A surface that mixes charged groups, exposed backbone and nonpolar side chains poses a problem of compensation: a binder must cover it while replacing the hydrogen bonds that polar groups otherwise make with water. Here that surface spans strands, loops and a helix of a bacterial DUF1902 domain-containing protein, and the binder is an antibody Fv.

Target sequence: MNKTKCDVSAFWDESAQVWTAESETVPGLATEAETLEGLTQKLRTLVPELLQLNRMIEDVSVNEIEIQITSHRQETIQIAR

Starting binder: VH: EVQLVQSGAEVKKPGASVKVSCKASGYTFTSYSIHWVRQAPGQGLEWIGGIILYNGRTVYRRKFQGRVTMTADTSTSTVYMELSSLRSEDTAVYYCARLLFNTSRTVWGQGTLVTVSS VL: DVQVTQSPSSLSASVGDRVTITCRSSQSISPLYPGNRLSWYLHKPGKAPQLLIYETSRRASGVPDRFSGSGSGTDFTLTISSLQPEDFATYYCMQESLTNSTFGQGTKVEIK

In silico complex, binder last:
Amino acid sequence: MNKTKCDVSAFWDESAQVWTAESETVPGLATEAETLEGLTQKLRTLVPELLQLNRMIEDVSVNEIEIQITSHRQETIQIAR
Amino acid sequence: EVQLVQSGAEVKKPGASVKVSCKASGYTFTSYSIHWVRQAPGQGLEWIGGIILYNGRTVYRRKFQGRVTMTADTSTSTVYMELSSLRSEDTAVYYCARLLFNTSRTVWGQGTLVTVSS
Amino acid sequence: DVQVTQSPSSLSASVGDRVTITCRSSQSISPLYPGNRLSWYLHKPGKAPQLLIYETSRRASGVPDRFSGSGSGTDFTLTISSLQPEDFATYYCMQESLTNSTFGQGTKVEIK
Repeated sequence: MNKTKCDVSAFWDESAQVWTAESETVPGLATEAETLEGLTQKLRTLVPELLQLNRMIEDVSVNEIEIQITSHRQETIQIAR
Repeated sequence: EVQLVQSGAEVKKPGASVKVSCKASGYTFTSYSIHWVRQAPGQGLEWIGGIILYNGRTVYRRKFQGRVTMTADTSTSTVYMELSSLRSEDTAVYYCARLLFNTSRTVWGQGTLVTVSS
Repeated sequence: DVQVTQSPSSLSASVGDRVTITCRSSQSISPLYPGNRLSWYLHKPGKAPQLLIYETSRRASGVPDRFSGSGSGTDFTLTISSLQPEDFATYYCMQESLTNSTFGQGTKVEIK
């Protein structure tokens, strides 16, 4: 089995209320979704498309694509008094 | 903030060439594509072509093949579009844009008026 | 090259009207390989085009709910559910991919 591994970072954009995705291993990846699950569903289509358009996977050499998604979100929580 | 800033208006004679610049800022320049679109007076928007910076390819609308050249200078984060053998029908506002086909985060330059007249 | 045809080429409407613009592509537009997409833009003289709808039906950030997109295959529709004064403009559909893009001829929406 020949497998390509992709690392995707998801960042919460508080002002837009969406998760944004980017990746150094998938050039040209820029997308967003309201939830991490929605983002993951979108990535299942987009990542293979981008890898193929960028000629990073040849039909005969790639059988699987493994996507590792790392989410990043920072919040400030106020203490109720 | 992502910005695309274009060079100023140009006036050219038929048969000359014009080179319009588009300086990018606020993002990783080599990770995306820059496309060029024009609108002639009284006409619709027309896609001219693009430069795909992360793999070095250029793609041109067939109508412009042979007359258009798109280049980039990664040290200044600037894309150039050169259109040669100018005709009066090339008079238009030329836009550069970072067009991303799967996101709402597209960005457009302010436009550059190119006037071709004798 | 892909051909993209809009209908109508122009229309007159009043504030509050429901407006529908159609777009037909000479090739099927699929989210699969080779990654073709369908978008809608608003354009006013002297301003850069403004993205309204991407991926057929997704509203761009800051675009009001009155704008909606739909369609599949070769046939697509932009709907403005209740026309507002700021909506008088020229609208374009665009077939887009990494390697080729085509605008429709445009639909001018005028106040009447």

Every binding outcome is a prediction drawn from a modeled interface, and the structures too are computed, not measured. Binder residues carry HC or LC, for heavy or light chain, and unprefixed residues are the target's. Numbering is sequential along each chain.

In the event of HC S33V, HC R57N and HC T103S, predicted affinity will probably stay put. HC N57 replaces an arginine lying near the like charge of R55 and hydrogen bonds to N54, while HC V33 only grazes G28 and L50. HC S103 gives up the threonine's packing against A30 and hydrogen bond to E32. The pose shifts, gains and losses seem to cancel, and the starting design remains the running best.

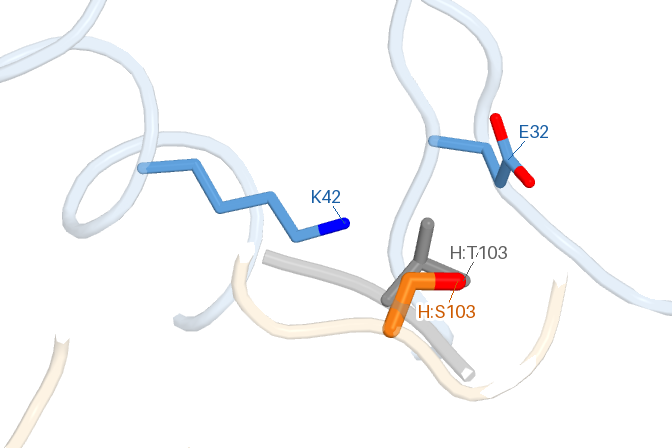
HC T103S near E32 and K42, with the old binder laid onto the new pose, the old side chain gray, the new one orange and target residues blue. The close-ups each come from a single predicted structure, whose polar contacts are dashed; the description keeps to bonds found in a majority of the models.

Together, LC P31M, LC R37N and LC R58Y are predicted to weaken binding. LC R37 had formed a salt bridge with E49, LC P31 had brushed T45 and E49, and LC R58 had sat near the positive K42. Losing the bridge may contribute, but the variant has no reliable pose to confirm it.

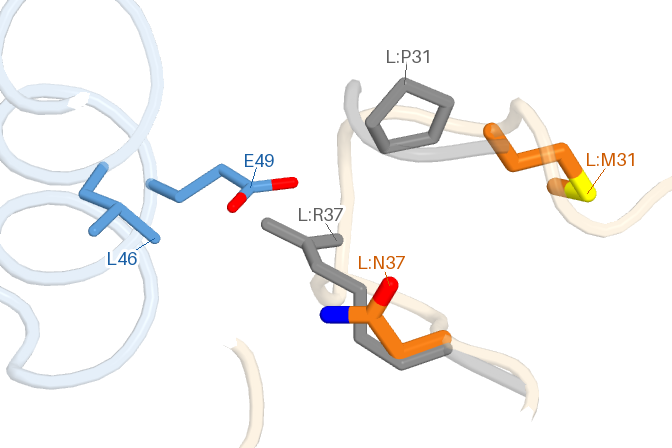
LC R37N and LC P31M, with L46 and E49.

The predicted outcome of HC R105Y is a large loss of binding. This CDR-H3 arginine had paired with D13, and no dependable pose emerges without it. Since the change stands alone, the position clearly matters, probably because a neutral ring cannot offer the carboxylate a countercharge.

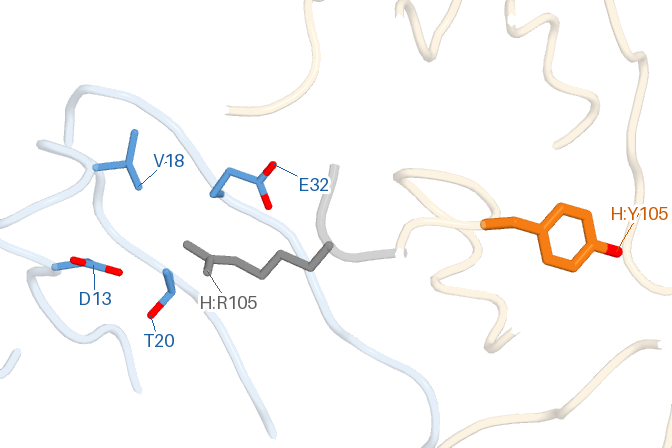
HC R105Y laid onto the earlier pose, with D13, V18, T20 and E32.

The combination of HC Y54W, HC F101K and LC Y33H likely disfavors complex formation in the model. The original aromatic residues had rested, respectively, against P27 and N54, against L50, and against Q52. Placing lysine's charge beside a leucine could be costly, but the new pose is uncertain and the three effects cannot be separated.

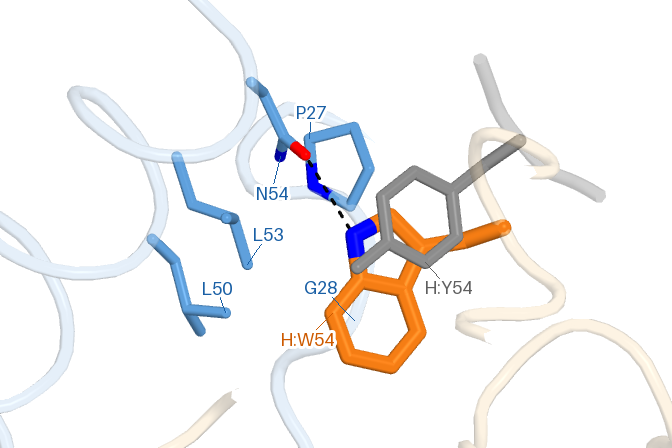
HC Y54W, with P27, G28, L50, L53 and N54.

If HC Y32L is tested, it is expected to come out behind the running best. The CDR-H1 tyrosine had lain against A30. Branched leucine may fit there less well than a flat ring, though no trustworthy pose shows how.

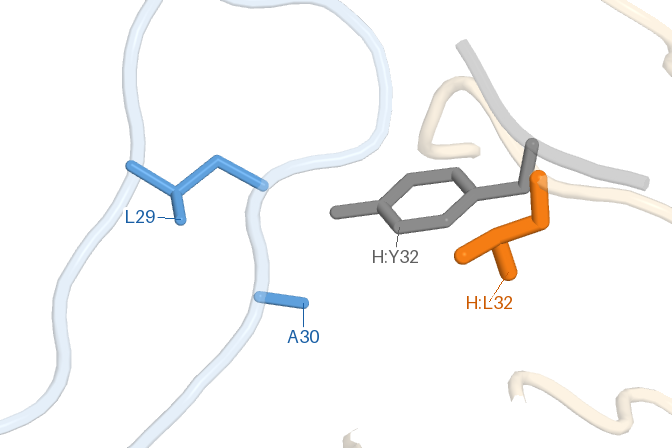
HC Y32L laid onto the earlier pose, with L29 and A30.

Introduced into this binder, HC L100W, HC T103D and HC R105L are a severe setback for predicted binding. The pose is unresolved, but the old CDR-H3 contacts suggest several liabilities. The partner of D13 disappears, an acid replaces the threonine bonded to acidic E32, and a bulky ring arrives near A30.

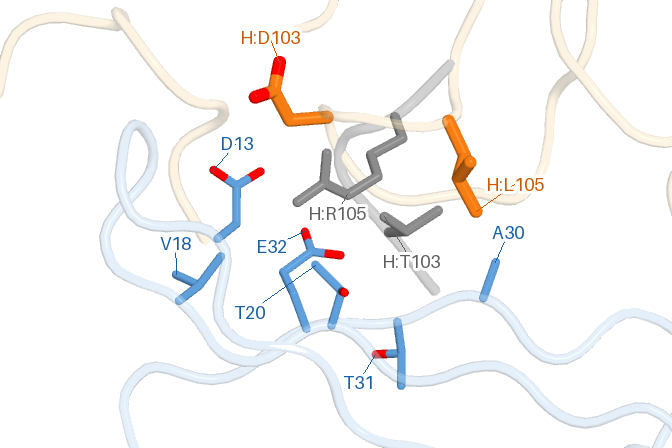
HC R105L and HC T103D laid onto the earlier pose, with D13, A30, E32 and their neighbors.

In the event of HC S104G, LC P31K and LC L98D, predicted affinity will probably fall steeply. Glycine removes a hydroxyl that bonded to E32, lysine replaces a proline near T45 and E49, and aspartate puts charge where leucine met L53. That last mismatch is a plausible cause, although no firm pose supports it. The starting design still stands.

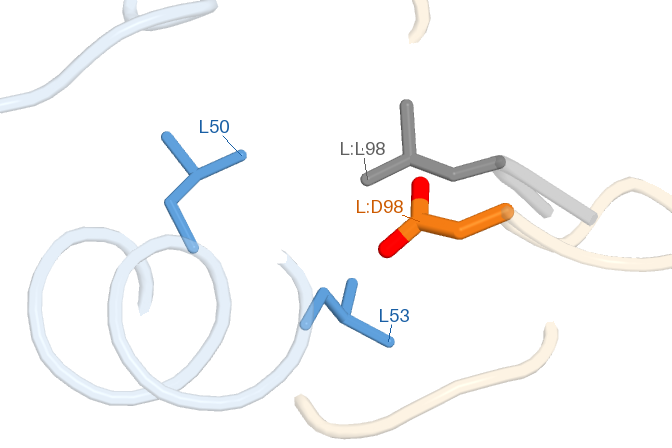
LC L98D laid onto the earlier pose, with L50 and L53.

Together, HC S31K, HC Y54F and LC Y33D are predicted to strengthen binding. In CDR-H1, HC K31 keeps the backbone hydrogen bond to G28 and adds salt bridges to E22 and E24. HC F54 retains P27 and N54 and also reaches M56, whereas LC D33 loses the tyrosine's contact with Q52. Charge pairing is an attractive explanation, but the credit is shared, and all three changes enter the running best.

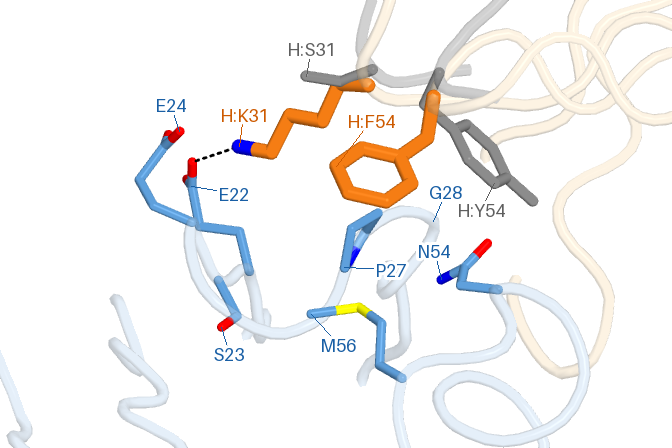
HC S31K and HC Y54F, with E22, E24, P27, G28, N54 and M56.

The predicted outcome of LC Y54K is no real change in binding. This framework position trades a hydrogen bond to E32 for a salt bridge, while HC T103 slips off A30. The cost of stripping water from lysine may offset the attraction. The change is not kept.

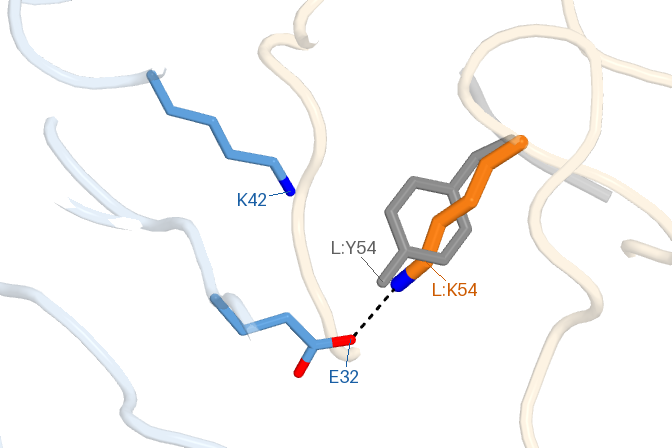
LC Y54K, with E32 and K42.

The combination of HC S104I, LC E55Y and LC R58Y likely disfavors complex formation in the model. HC I104 exchanges hydrogen bonds to E32 for packing from V18 across to E34. The CDR-L2 tyrosines both touch Q41 but forfeit salt bridges to K42 and E34. As the pose shifts, HC K31 also loses its bridges. The added packing apparently cannot repay the lost polar contacts.

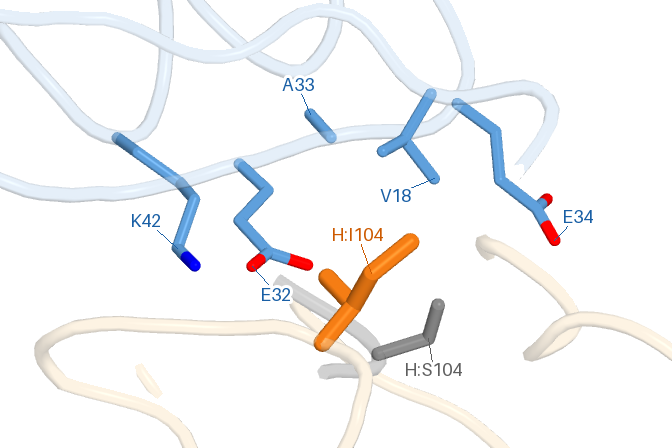
HC S104I near V18, E32, A33, E34 and K42, with the old binder laid onto the new pose.

If HC L53T, HC L100V and HC N102F are tested, they are expected to come out far ahead of the running best. HC F102 lies against K42 and L46, keeping a backbone hydrogen bond to K42 but losing one to T31. HC V100 still meets A30, and HC position 53 has no steady contact either way. The pose shifts, bringing HC I52 onto P27 and G28 and bonding HC N55 to N54, while HC K31 releases E24 and G28. A phenyl ring plausibly suits leucine and the hydrocarbon stem of lysine, though its effect is not isolated. All three changes are carried forward.

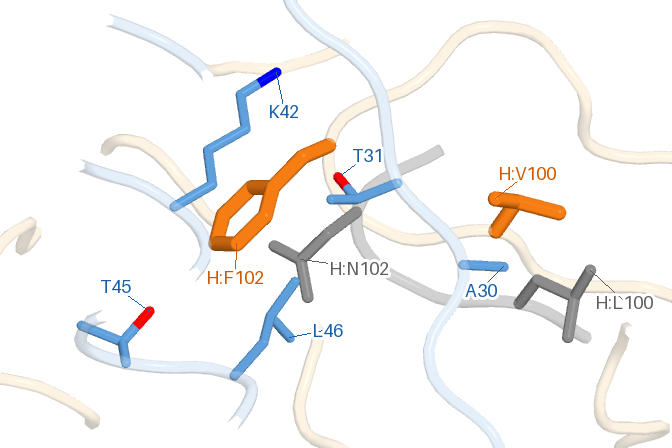
HC N102F and HC L100V, with A30, T31, K42, T45 and L46.

Introduced into this binder, HC R57N, LC S30N and LC R37P are neutral for predicted binding. HC N57 exchanges packing and a like-charge approach to R55 for a hydrogen bond to N54. LC P37 abandons T45 and E49, but LC N30 and LC S97 now hydrogen bond to them, which may compensate. The running best is unchanged.

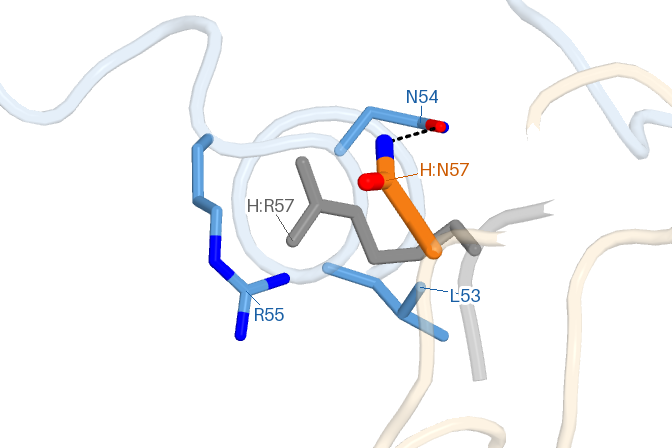
HC R57N, with L53, N54 and R55.

In the event of HC F101I, predicted affinity will probably increase. By now the phenylalanine only skims A30 and T31. Isoleucine packs against L46 and makes a backbone hydrogen bond to T31, although HC F102 loses its bond to K42. The smaller, branched side chain seems to seat CDR-H3 better between strand and helix, and it is kept.

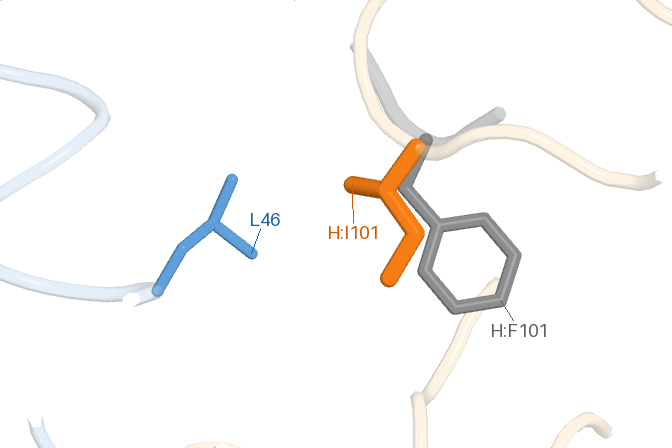
HC F101I, with L46.

Together, HC N55P, LC R37N and LC E55D are predicted to weaken binding greatly. HC P55 touches P27 but gives up the hydrogen bond to N54, and LC N37 holds neither T45 nor E49. LC D55 preserves the bridge to K42, while HC I101 loses its bond to T31. Accumulated polar losses are the likely cause, since removing LC R37 was tolerated in other company.

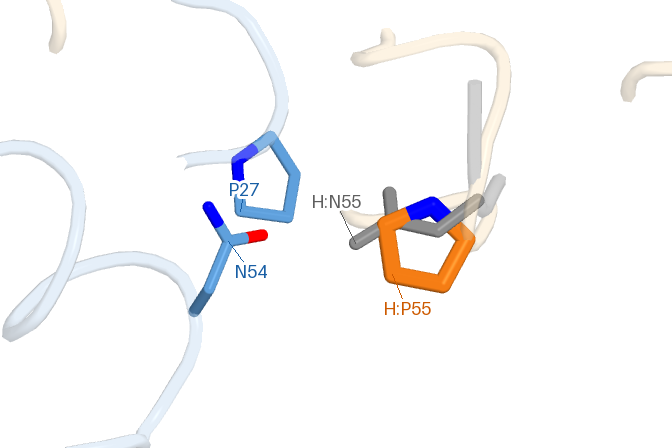
HC N55P, with P27 and N54.

The predicted outcome of HC K31T, HC I101A and HC F102H is a large loss of binding. HC T31 recovers the backbone bond to G28 but surrenders the E22 salt bridge, and HC A101 leaves T31 and L46. HC H102 gains hydrogen bonds along A30, T31 and K42, yet these seem a poor substitute for charge pairing and nonpolar bulk.

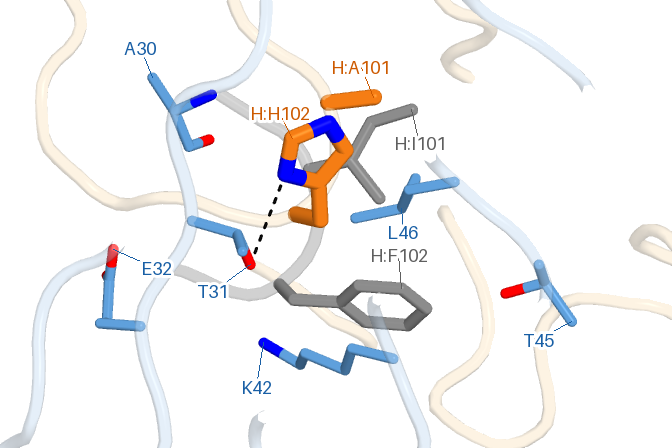
HC F102H and HC I101A, with A30, T31, K42 and L46.

The combination of HC S33L, HC T103H and HC S104H likely disfavors complex formation strongly in the model. HC L33 settles against G28, and both histidines pack against and hydrogen bond to E32, where threonine had packed and serine had only brushed. These contacts do not explain the loss.

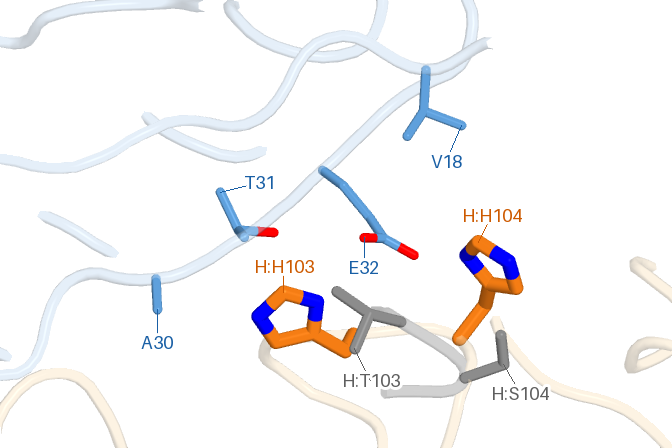
HC T103H and HC S104H, with V18, A30, T31 and E32.

The best design overall carries HC S31K, HC L53T, HC Y54F, HC L100V, HC F101I, HC N102F and LC Y33D. Its interface is modeled with confidence, and it is predicted to bind far better than the start.

Final binder: VH: EVQLVQSGAEVKKPGASVKVSCKASGYTFTKYSIHWVRQAPGQGLEWIGGIITFNGRTVYRRKFQGRVTMTADTSTSTVYMELSSLRSEDTAVYYCARLVIFTSRTVWGQGTLVTVSS VL: DVQVTQSPSSLSASVGDRVTITCRSSQSISPLDPGNRLSWYLHKPGKAPQLLIYETSRRASGVPDRFSGSGSGTDFTLTISSLQPEDFATYYCMQESLTNSTFGQGTKVEIK

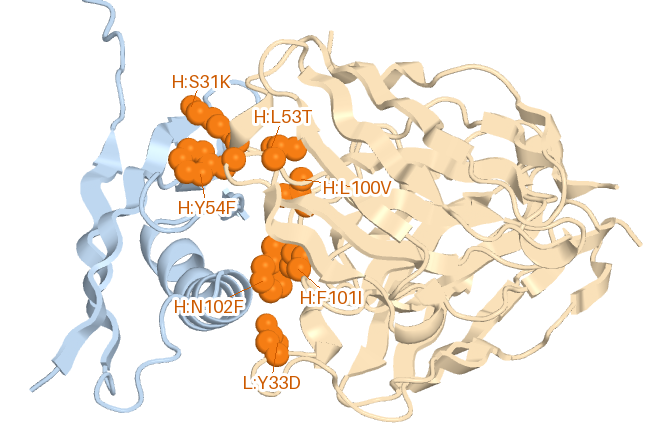
The final complex, with the target pale blue, the binder pale orange and side chains that differ from the start as orange spheres.

For this target, the predictions favor a nonpolar center in CDR-H3: isoleucine at HC 101 and phenylalanine at HC 102 against L46, with HC V100 and the ring of HC Y32 covering A30. In CDR-H2, HC I52 and HC F54 cover P27 while HC N55 hydrogen bonds to N54, and LC L98 rests on the helix. Around these they favor complementary charges, most clearly HC R105 against D13 and E32. Support is less direct for HC K31 with E22, LC E55 with K42, LC R58 with E34 and the sometimes replaceable LC R37 with E49.

The predictions argue against replacing HC R105 or putting leucine at HC 32. From combined changes, they also caution against lysine or alanine at HC 101, an acid at LC 98 or HC 103, proline at HC 55, and bulky residues at HC 103 and HC 104. An added contact does not by itself improve predicted binding, and must be weighed against what it displaces.